# Minibinder variants against a Brassica reverse transcriptase zinc-binding domain-containing protein

Target, a reverse transcriptase zinc-binding domain-containing protein from Brassica: MWGLQVQQSCCLCDQALEDRDHLFLRCEVSEHLWTLILRRLGYGRFFFHTWLAFVTWMGDRDSVTPLTLRRLASQATIYTIWTERNSRLHNNVSSSPAALFKKLDRQLKDIILARSNRKAFKGLMQRWLATE

Starting minibinder: MSKEKFKKLVKEVFKKGGFPSKELKDIMFEEFIAEFEFEENEEEEEELKEILKGIAEQHKKLKKKKKKQ

Folding the sequences together gives this model.
Amino acid sequence: MWGLQVQQSCCLCDQALEDRDHLFLRCEVSEHLWTLILRRLGYGRFFFHTWLAFVTWMGDRDSVTPLTLRRLASQATIYTIWTERNSRLHNNVSSSPAALFKKLDRQLKDIILARSNRKAFKGLMQRWLATE
Amino acid sequence: MSKEKFKKLVKEVFKKGGFPSKELKDIMFEEFIAEFEFEENEEEEEELKEILKGIAEQHKKLKKKKKKQ
């Protein structure tokens, strides 16, 4: 399903075959990006290795991260990984996890700022900046 | 929100947002929708709508920058 017809090595790390779980969750490049994101969300480490675990965490409430921020950051991270994968495959242009995080950080700030008057987005900028 | 209502929301966002590829649209639509456990909750629906719209807006900005280059 997710693995392309060729079953090629992951273009992000060249260490494993590409599939959904590897590309988004287990690849060392993706894991590094997730580690940076999770620290900004208030967690100390990366901790989901299957799609089910990821989706379960994304939907759970806890005292660490507001649900709206968790969902926003998760969706933006998936988008960022996918666009980086396509950049490497189609344009032979790559970014480091730190560079990807910098782009993602800017995007999140723009999205939150544009929605600062909305109930669900109130306080999310302050929370996102609190761990900078 | 029901699965059918969420599917319509995702399609609306993709239509207006001009997402970068069919594959990314399929990921956002099929992978996330199939894994969500939805309650009938208008607040959750509005949150998800705004999250998806925000990402689509950022994609549009990226496309505009590439045209200038």
């Amino acid at each position: 399903m997710w693995g392309l017809q060729v079953q090629q090595s992951c273009c992000l790390c060249d260490q494993a075959l590409e599939d959904r779980d590897h590309l988004f969750l287990r690849c060392e490049v993706s894991e590094h990006l997730w580690t940076l994101i999770l620290r900004r969300l208030g967690y100390g480490r990366f901790f989901f290795h299957t799609w089910l675990a990821f989706v379960t965490w994304m939907g759970d409430r806890d005292s660490v991260t507001p649900l709206t921020l968790r969902r926003l950051a998760s969706q933006a991270t998936i988008y960022t990984i996918w666009t980086e994968r396509n950049s490497r495959l189609h344009n032979n242009v790559s970014s480091s996890p730190a560079a990807l995080f910098k782009k993602l950080d800017r995007q999140l700030k723009d999205i939150i700022l544009a929605r600062s008057n909305r109930k669900a987005f109130k306080g999310l900028m302050q929370r996102w900046l609190a761990t900078e | 929100m029901s699965k059918e209502k969420f599917k319509k929301l995702v399609k609306e966002v993709f239509k207006k947002g001009g997402f970068p590829s069919k594959e990314l649209k399929d990921i956002m639509f099929e992978e996330f929708i199939a894994e969500f456990e939805f309650e009938e909750n208008e607040e959750e629906e509005e949150e998800l709508k705004e999250i998806l719209k925000g990402i689509a807006e950022q994609h549009k900005k990226l496309k505009k920058k590439k045209k200038k280059q």

All structures and binding changes below came from computational prediction of each variant's interface, and none was measured.

## 1. P20Y, E47V, E50D, K61N

Together, P20Y, E47V, E50D and K61N were predicted to be strongly deleterious relative to the starting template. The variant could not be placed reliably on the target. In helix 3, E47 had hydrogen-bonded to target T68, and E50 had formed salt bridges with target R115 and R118. Valine cannot make that side-chain hydrogen bond and aspartate has less reach, so either swap may have contributed.

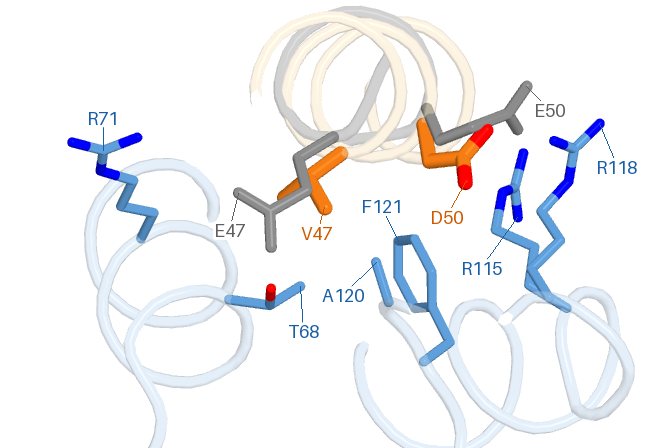
E47V and E50D laid onto the earlier pose near target T68, R115 and R118, with old side chains gray, new ones orange and target residues blue. Only one of the repeated predictions is pictured each time, with dashes for its possible hydrogen bonds; the description keeps to bonds found in a majority of the models.

## 2. E31M

The helix 2 swap E31M was expected to give a stronger binder. The glutamate had paired with target R20, whereas methionine packed against target W51, F54, M58, S74, Q75 and I78. A flexible, nonpolar side chain probably suited this largely hydrophobic patch, and binder E30 took over the salt bridge to R20. This variant became the template.

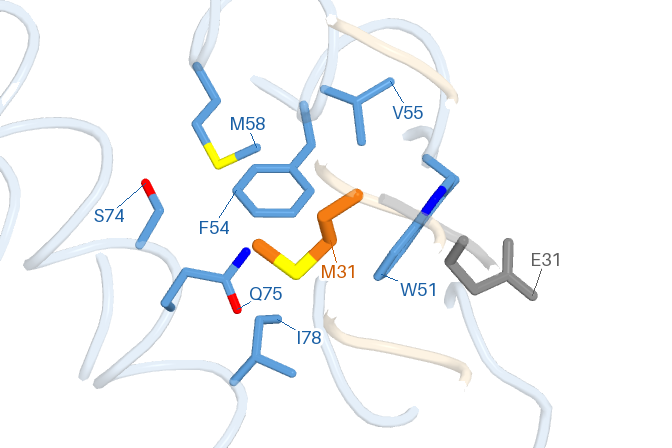
E31M near target W51, F54, M58 and I78, with the old binder laid onto the new pose.

## 3. F36D, E43W, I51A, I55F

With F36D, E43W, I51A and I55F, the binder was predicted to bind more weakly. In helix 3, I51 had packed against target R71, L72 and Q75, but alanine made only glancing contact. F55 reached target L72 and I111 while leaving Y79, and W43 traded a salt bridge with target K119 for packing on R71. The added aromatic bulk apparently did not make up for the losses.

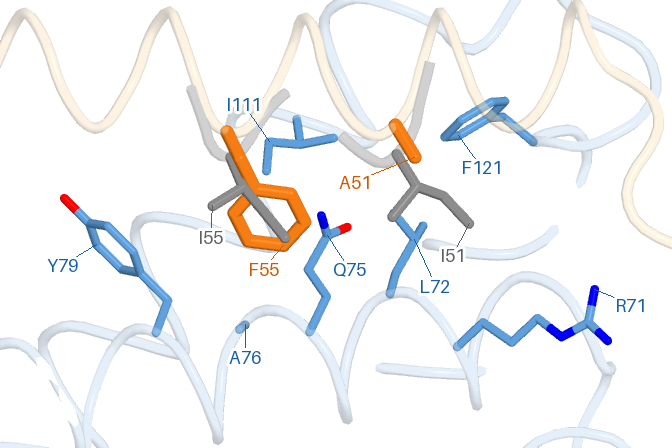
I55F and I51A with target R71, L72, Q75, Y79 and I111.

## 4. E23Q, F32Q, K53R

The combination E23Q, F32Q and K53R was predicted to be deleterious. Q23 still lay against target W82, and R53, like the lysine, only grazed target R115. The clearest change was in helix 2, where F32 had packed on target Q75 and glutamine hydrogen-bonded to it instead. That bond may have been a poor exchange for the ring's nonpolar surface.

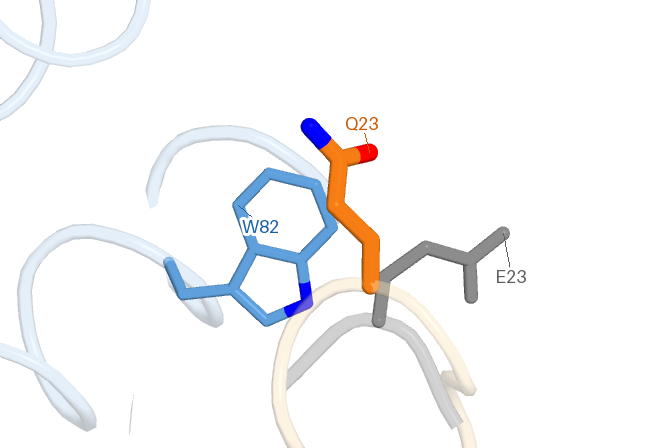
E23Q beside target W82.

## 5. E46R, K53L, K66R

A weaker binder was expected from E46R, K53L and K66R. Reversing the charge at position 46 in helix 3 removed a salt bridge with target R118, and binder E47 also lost one with target R71. Positions 53 and 66 had hardly engaged the target. Extra positive charge near these arginines was a plausible cause.

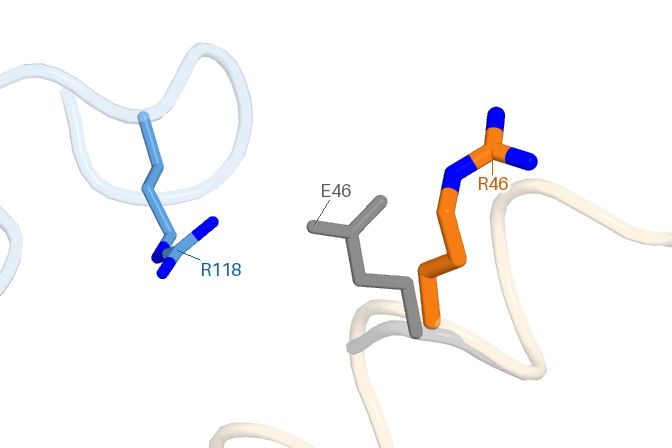
E46R beside target R118.

## 6. L48H

On its own, L48H was predicted to be highly damaging, and no dependable bound arrangement emerged. L48, in helix 3, had made no lasting contact with the target, so the contacts did not explain the result.

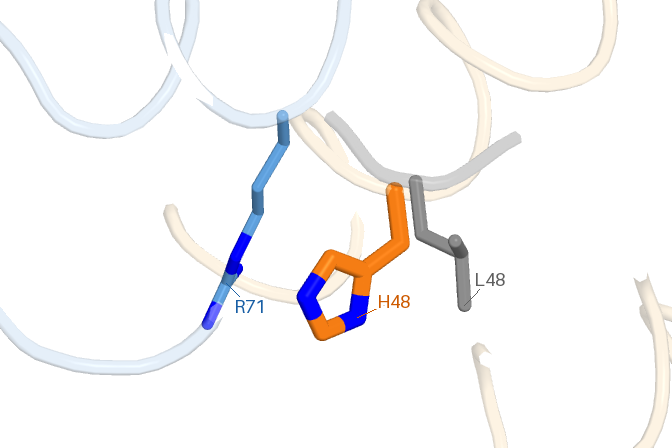
L48H near target R71.

## 7. F36Y, E46W, K53L

The swaps F36Y, E46W and K53L were predicted to be neutral overall, and the template was retained. Y36 stayed off the target and L53 only brushed target R115. W46 gave up the salt bridge to target R118, suggesting that this pair was dispensable, although new packing of binder L48 on target R71 may have compensated.

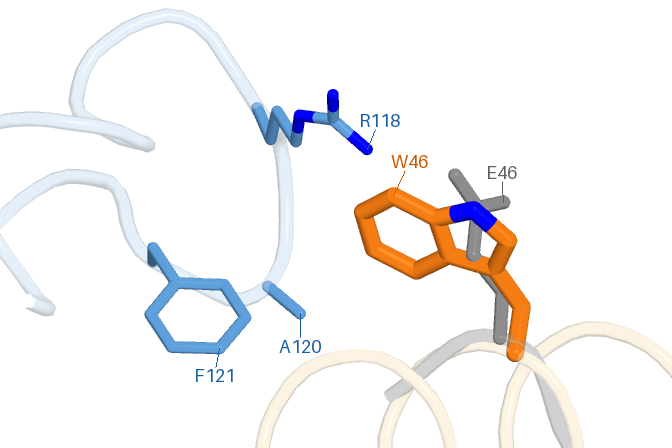
E46W near target R118, A120 and F121.

## 8. E23D, E46Q, E47D, L62Q

The variant carrying E23D, E46Q, E47D and L62Q was predicted to bind far more weakly, with its position on the target left uncertain. E47 had hydrogen-bonded to target T68 and paired with R71, while E23 had packed on target W82. Aspartate keeps the charge but may have been too short at either site. E46Q also removed the charge facing target R118.

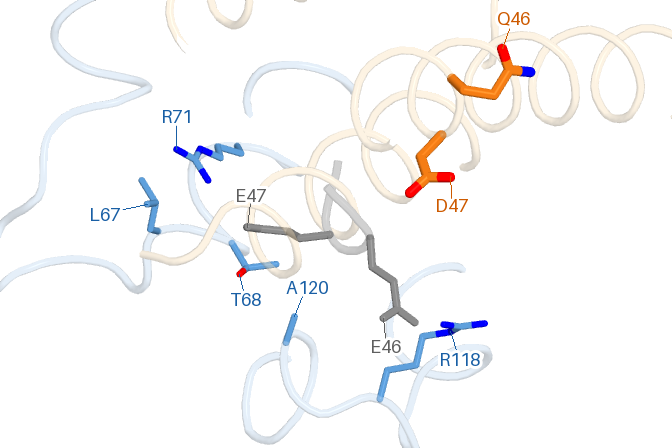
E47D and E46Q laid onto the earlier pose near target T68, R71 and R118.

## 9. E35S, F36T, L62E

Combining E35S, F36T and L62E was predicted to be advantageous. At the end of helix 2, S35 kept contact with target M58 but lost the glutamate's packing on G59 and salt bridge to R71. T36, in the following loop, lightly touched target R71, and E62 grazed target Q107. Smaller residues may have fitted better beside R71, though the contacts showed no clear gain. All three swaps joined the template.

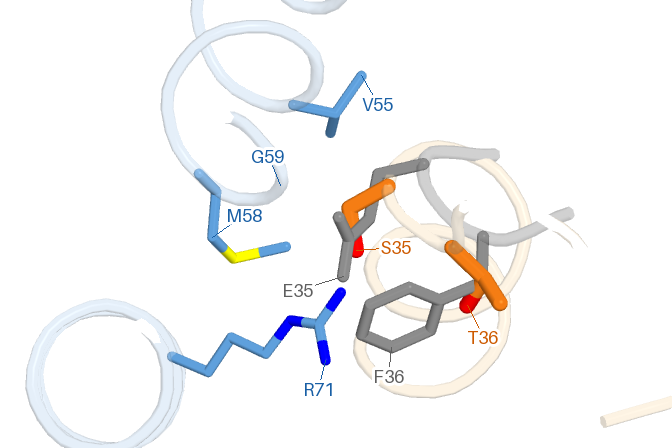
E35S and F36T with target V55, M58, G59 and R71.

## 10. S21D, A34E, L48H, G54A

With S21D, A34E, L48H and G54A, the binder was predicted to bind more tightly. In the loop before helix 2, D21 kept serine's hydrogen bond to target W82 and added one to N86. E34 gained a hydrogen bond to target W51 while still packing on V55. Both carboxylates thus found hydrogen-bond donors.

A54 placed a methyl group against target F121, and alanine also favors a helix more than glycine does. Binder S35 gained a hydrogen bond to target R71. H48 only skimmed that arginine, and its predicted harm in variant 6 was either absent or outweighed here. No single swap could be credited, and all four entered the template.

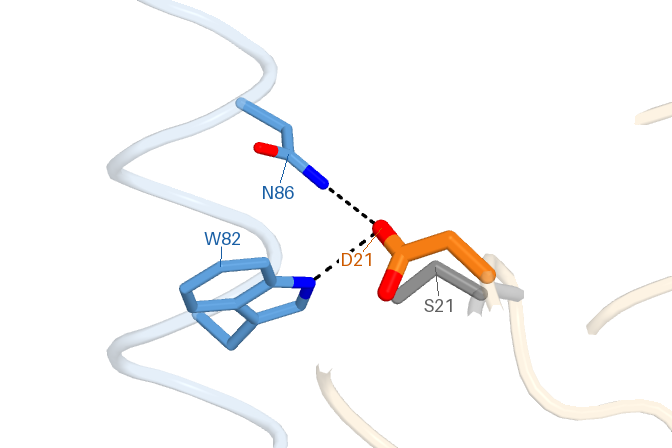
S21D with target W82 and N86.

## 11. D21H, E23Y, E37D

A much weaker binder was expected from D21H, E23Y and E37D. H21 lost the aspartate's hydrogen bonds to target W82 and N86. Y23 still packed on W82, but binder I27 no longer did, and D37 stayed clear of the target. Disruption around W82 probably contributed.

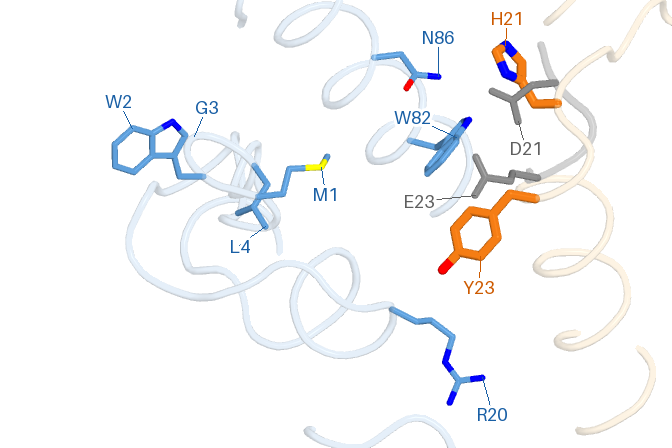
D21H and E23Y near target W2, R20, W82 and N86.

## 12. Q58L

The single swap Q58L in helix 3 was predicted to be severely deleterious. Glutamine had packed on target Q107 and I111, whereas leucine contacted Y79 and Q107. Binder P20 lost its packing on target Y79, as did M28 on I78 and F32 on M58. The branched side chain may have crowded Y79 and unsettled the neighboring contacts.

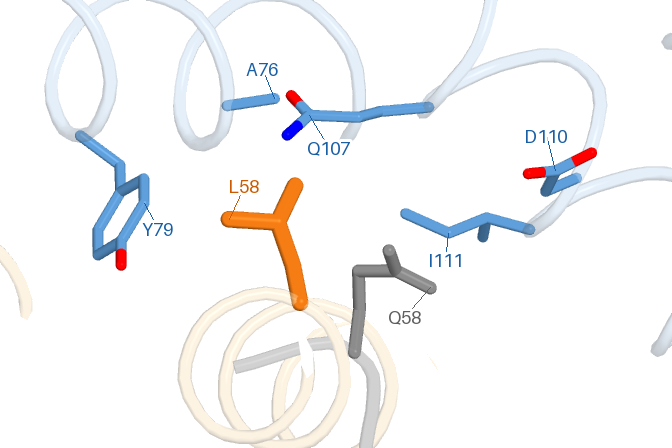
Q58L with target Y79, Q107 and I111.

## 13. V13I, I33V, I55L

Though chemically conservative, V13I, I33V and I55L were together predicted to be very damaging. Positions 13 and 33 made no stable target contact before or after. I55 had packed on target L72 and Q75, while leucine lay against Q75 and A76. Binder M28 and F32 also lost packing, suggesting that helix 2 had shifted.

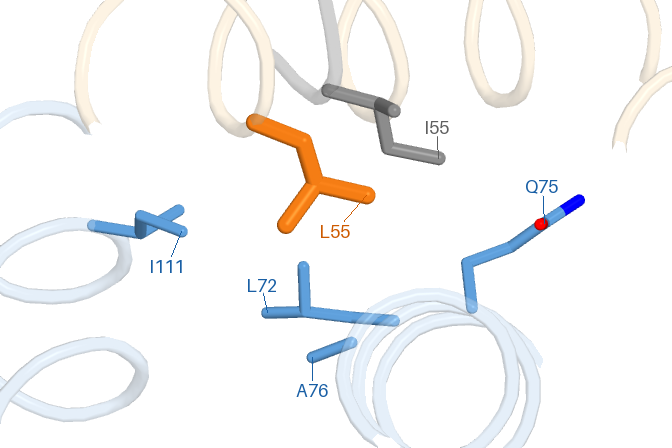
I55L with target L72, Q75, A76 and I111.

## 14. P20I, M31R, F32Y, S35E

The set P20I, M31R, F32Y and S35E was predicted to bind much more weakly, and its binding mode was unresolved. M31R put a charge where methionine had met target W51, F54 and M58, which was probably costly. The other swaps altered residues that had packed on target Y79 (P20), packed on M58, R71 and Q75 (F32), or hydrogen-bonded to R71 (S35).

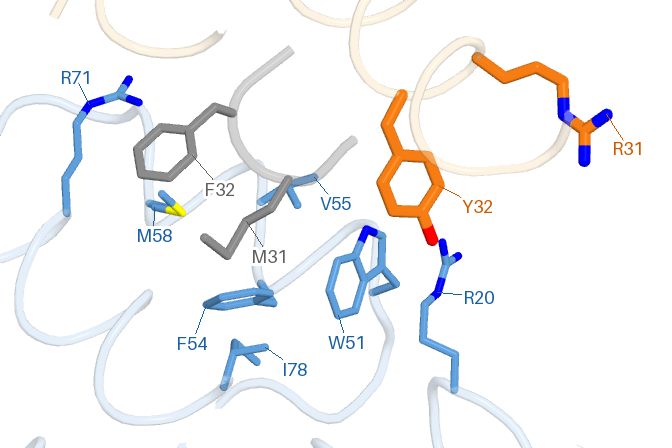
M31R and F32Y laid onto the earlier pose near target W51, F54, M58 and R71.

## 15. L24V, I55S, Q58S, E62Q

Introducing L24V, I55S, Q58S and E62Q was predicted to be highly deleterious and left no trustworthy model of the complex. Three packing side chains shrank at once: L24 on target Y79 and W82, I55 on L72 and Q75, and Q58 on Q107 and I111. Any relief from removing the charge of E62 near target D110 was apparently outweighed.

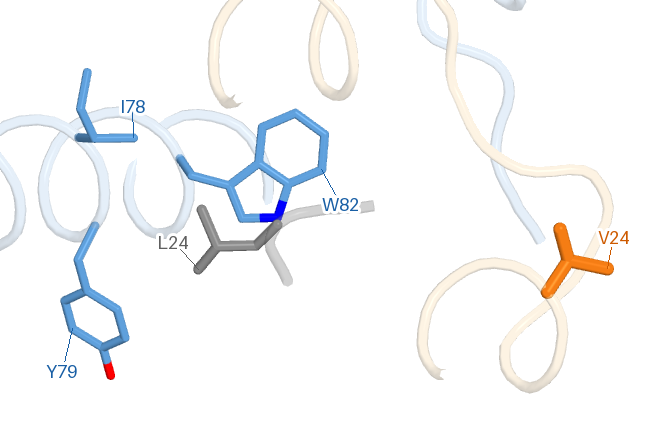
L24V laid onto the earlier pose beside target I78, Y79 and W82.

## 16. E37D

E37D alone was expected to give a weaker binder. Neither residue at this loop position held a contact with the target, so any effect was presumably indirect. Binder F32 lost packing on target M58 and R71, while M31 replaced M28 against target I78.

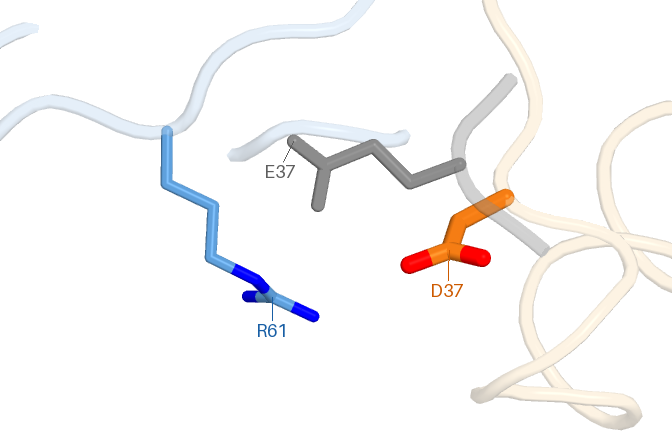
E37D near target R61.

## 17. I55L

By itself, I55L was predicted to be strongly damaging. As in variant 13, leucine left target L72 for A76 while keeping Q75, and binder F32 lost contact with target M58. This swap was therefore enough to account for that earlier result. The two residues are isomers, so the site appeared sensitive to where the side chain branches.

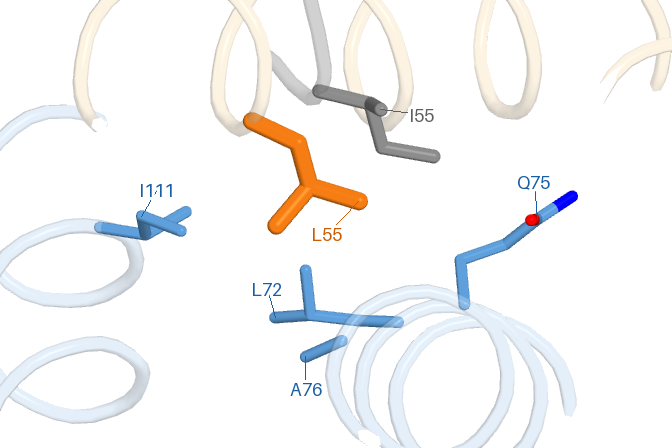
I55L with target L72, Q75, A76 and I111.

## 18. E34G, I51V, K53E, I55L

With E34G, I51V, K53E and I55L, the binder was predicted to bind far more weakly. G34 lost the hydrogen bond to target W51, V51 moved from target T68 and R71 to L72, and E53 only grazed target R115. L55 retained target L72 this time but again reached A76, so losing L72 could not be the whole explanation for leucine's poor showing.

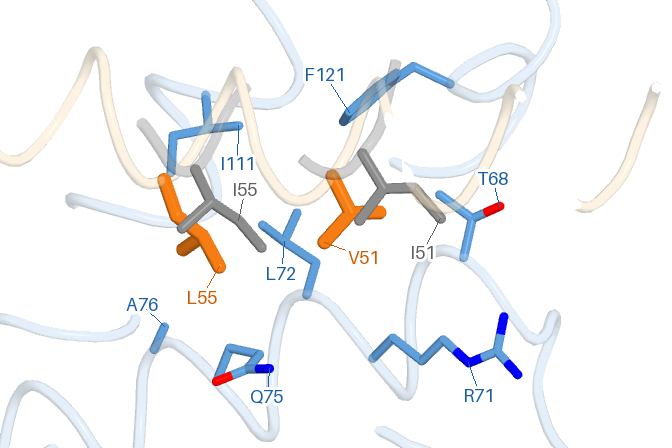
I51V and I55L with target T68, R71, L72, Q75 and A76.

## The best design and what the target wants

Variant 10 was the best design, carrying S21D, E31M, A34E, E35S, F36T, L48H, G54A and L62E. It had a confidently modelled interface and was predicted to bind far more tightly than the starting minibinder.

Final sequence: MSKEKFKKLVKEVFKKGGFPDKELKDIMFEMFIESTEFEENEEEEEEHKEILKAIAEQHKKEKKKKKKQ

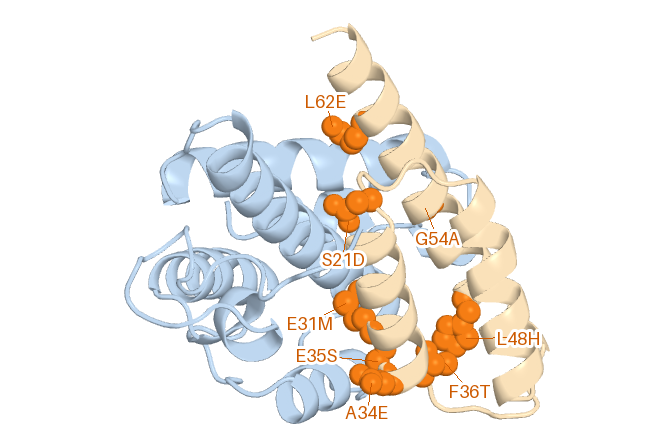
The final complex, with the target pale blue, the binder pale orange and side chains that differ from the start as orange spheres.

The predictions favored a nonpolar center. On helix 2, this meant methionine at 31 against target W51, F54 and M58, supported by L24, I27, M28 and F32 along the surface spanning target Q75, Y79 and W82. On helix 3, they favored isoleucine at 55 against target L72 and Q75, and glutamine at 58 against Q107 and I111. Single swaps supported the choices at 31, 55 and 58, while I51 and A54 were tested only in combinations.

Around this center, the favored design offered hydrogen-bond partners: D21 for target W82 and N86, E34 for W51, small S35 and T36 for R71, and E47 for T68. Its glutamates E43, E44, E50 and E57 paired with the target's basic K119, R61, R115 and R118.

The predictions argued against leucine at 55 or 58, aspartate at 37 and, less directly, charge at 31 or shorter side chains at packing and salt-bridge positions. Even conservative swaps and residues outside the interface mattered, and histidine at 48 was tolerated only alongside other changes.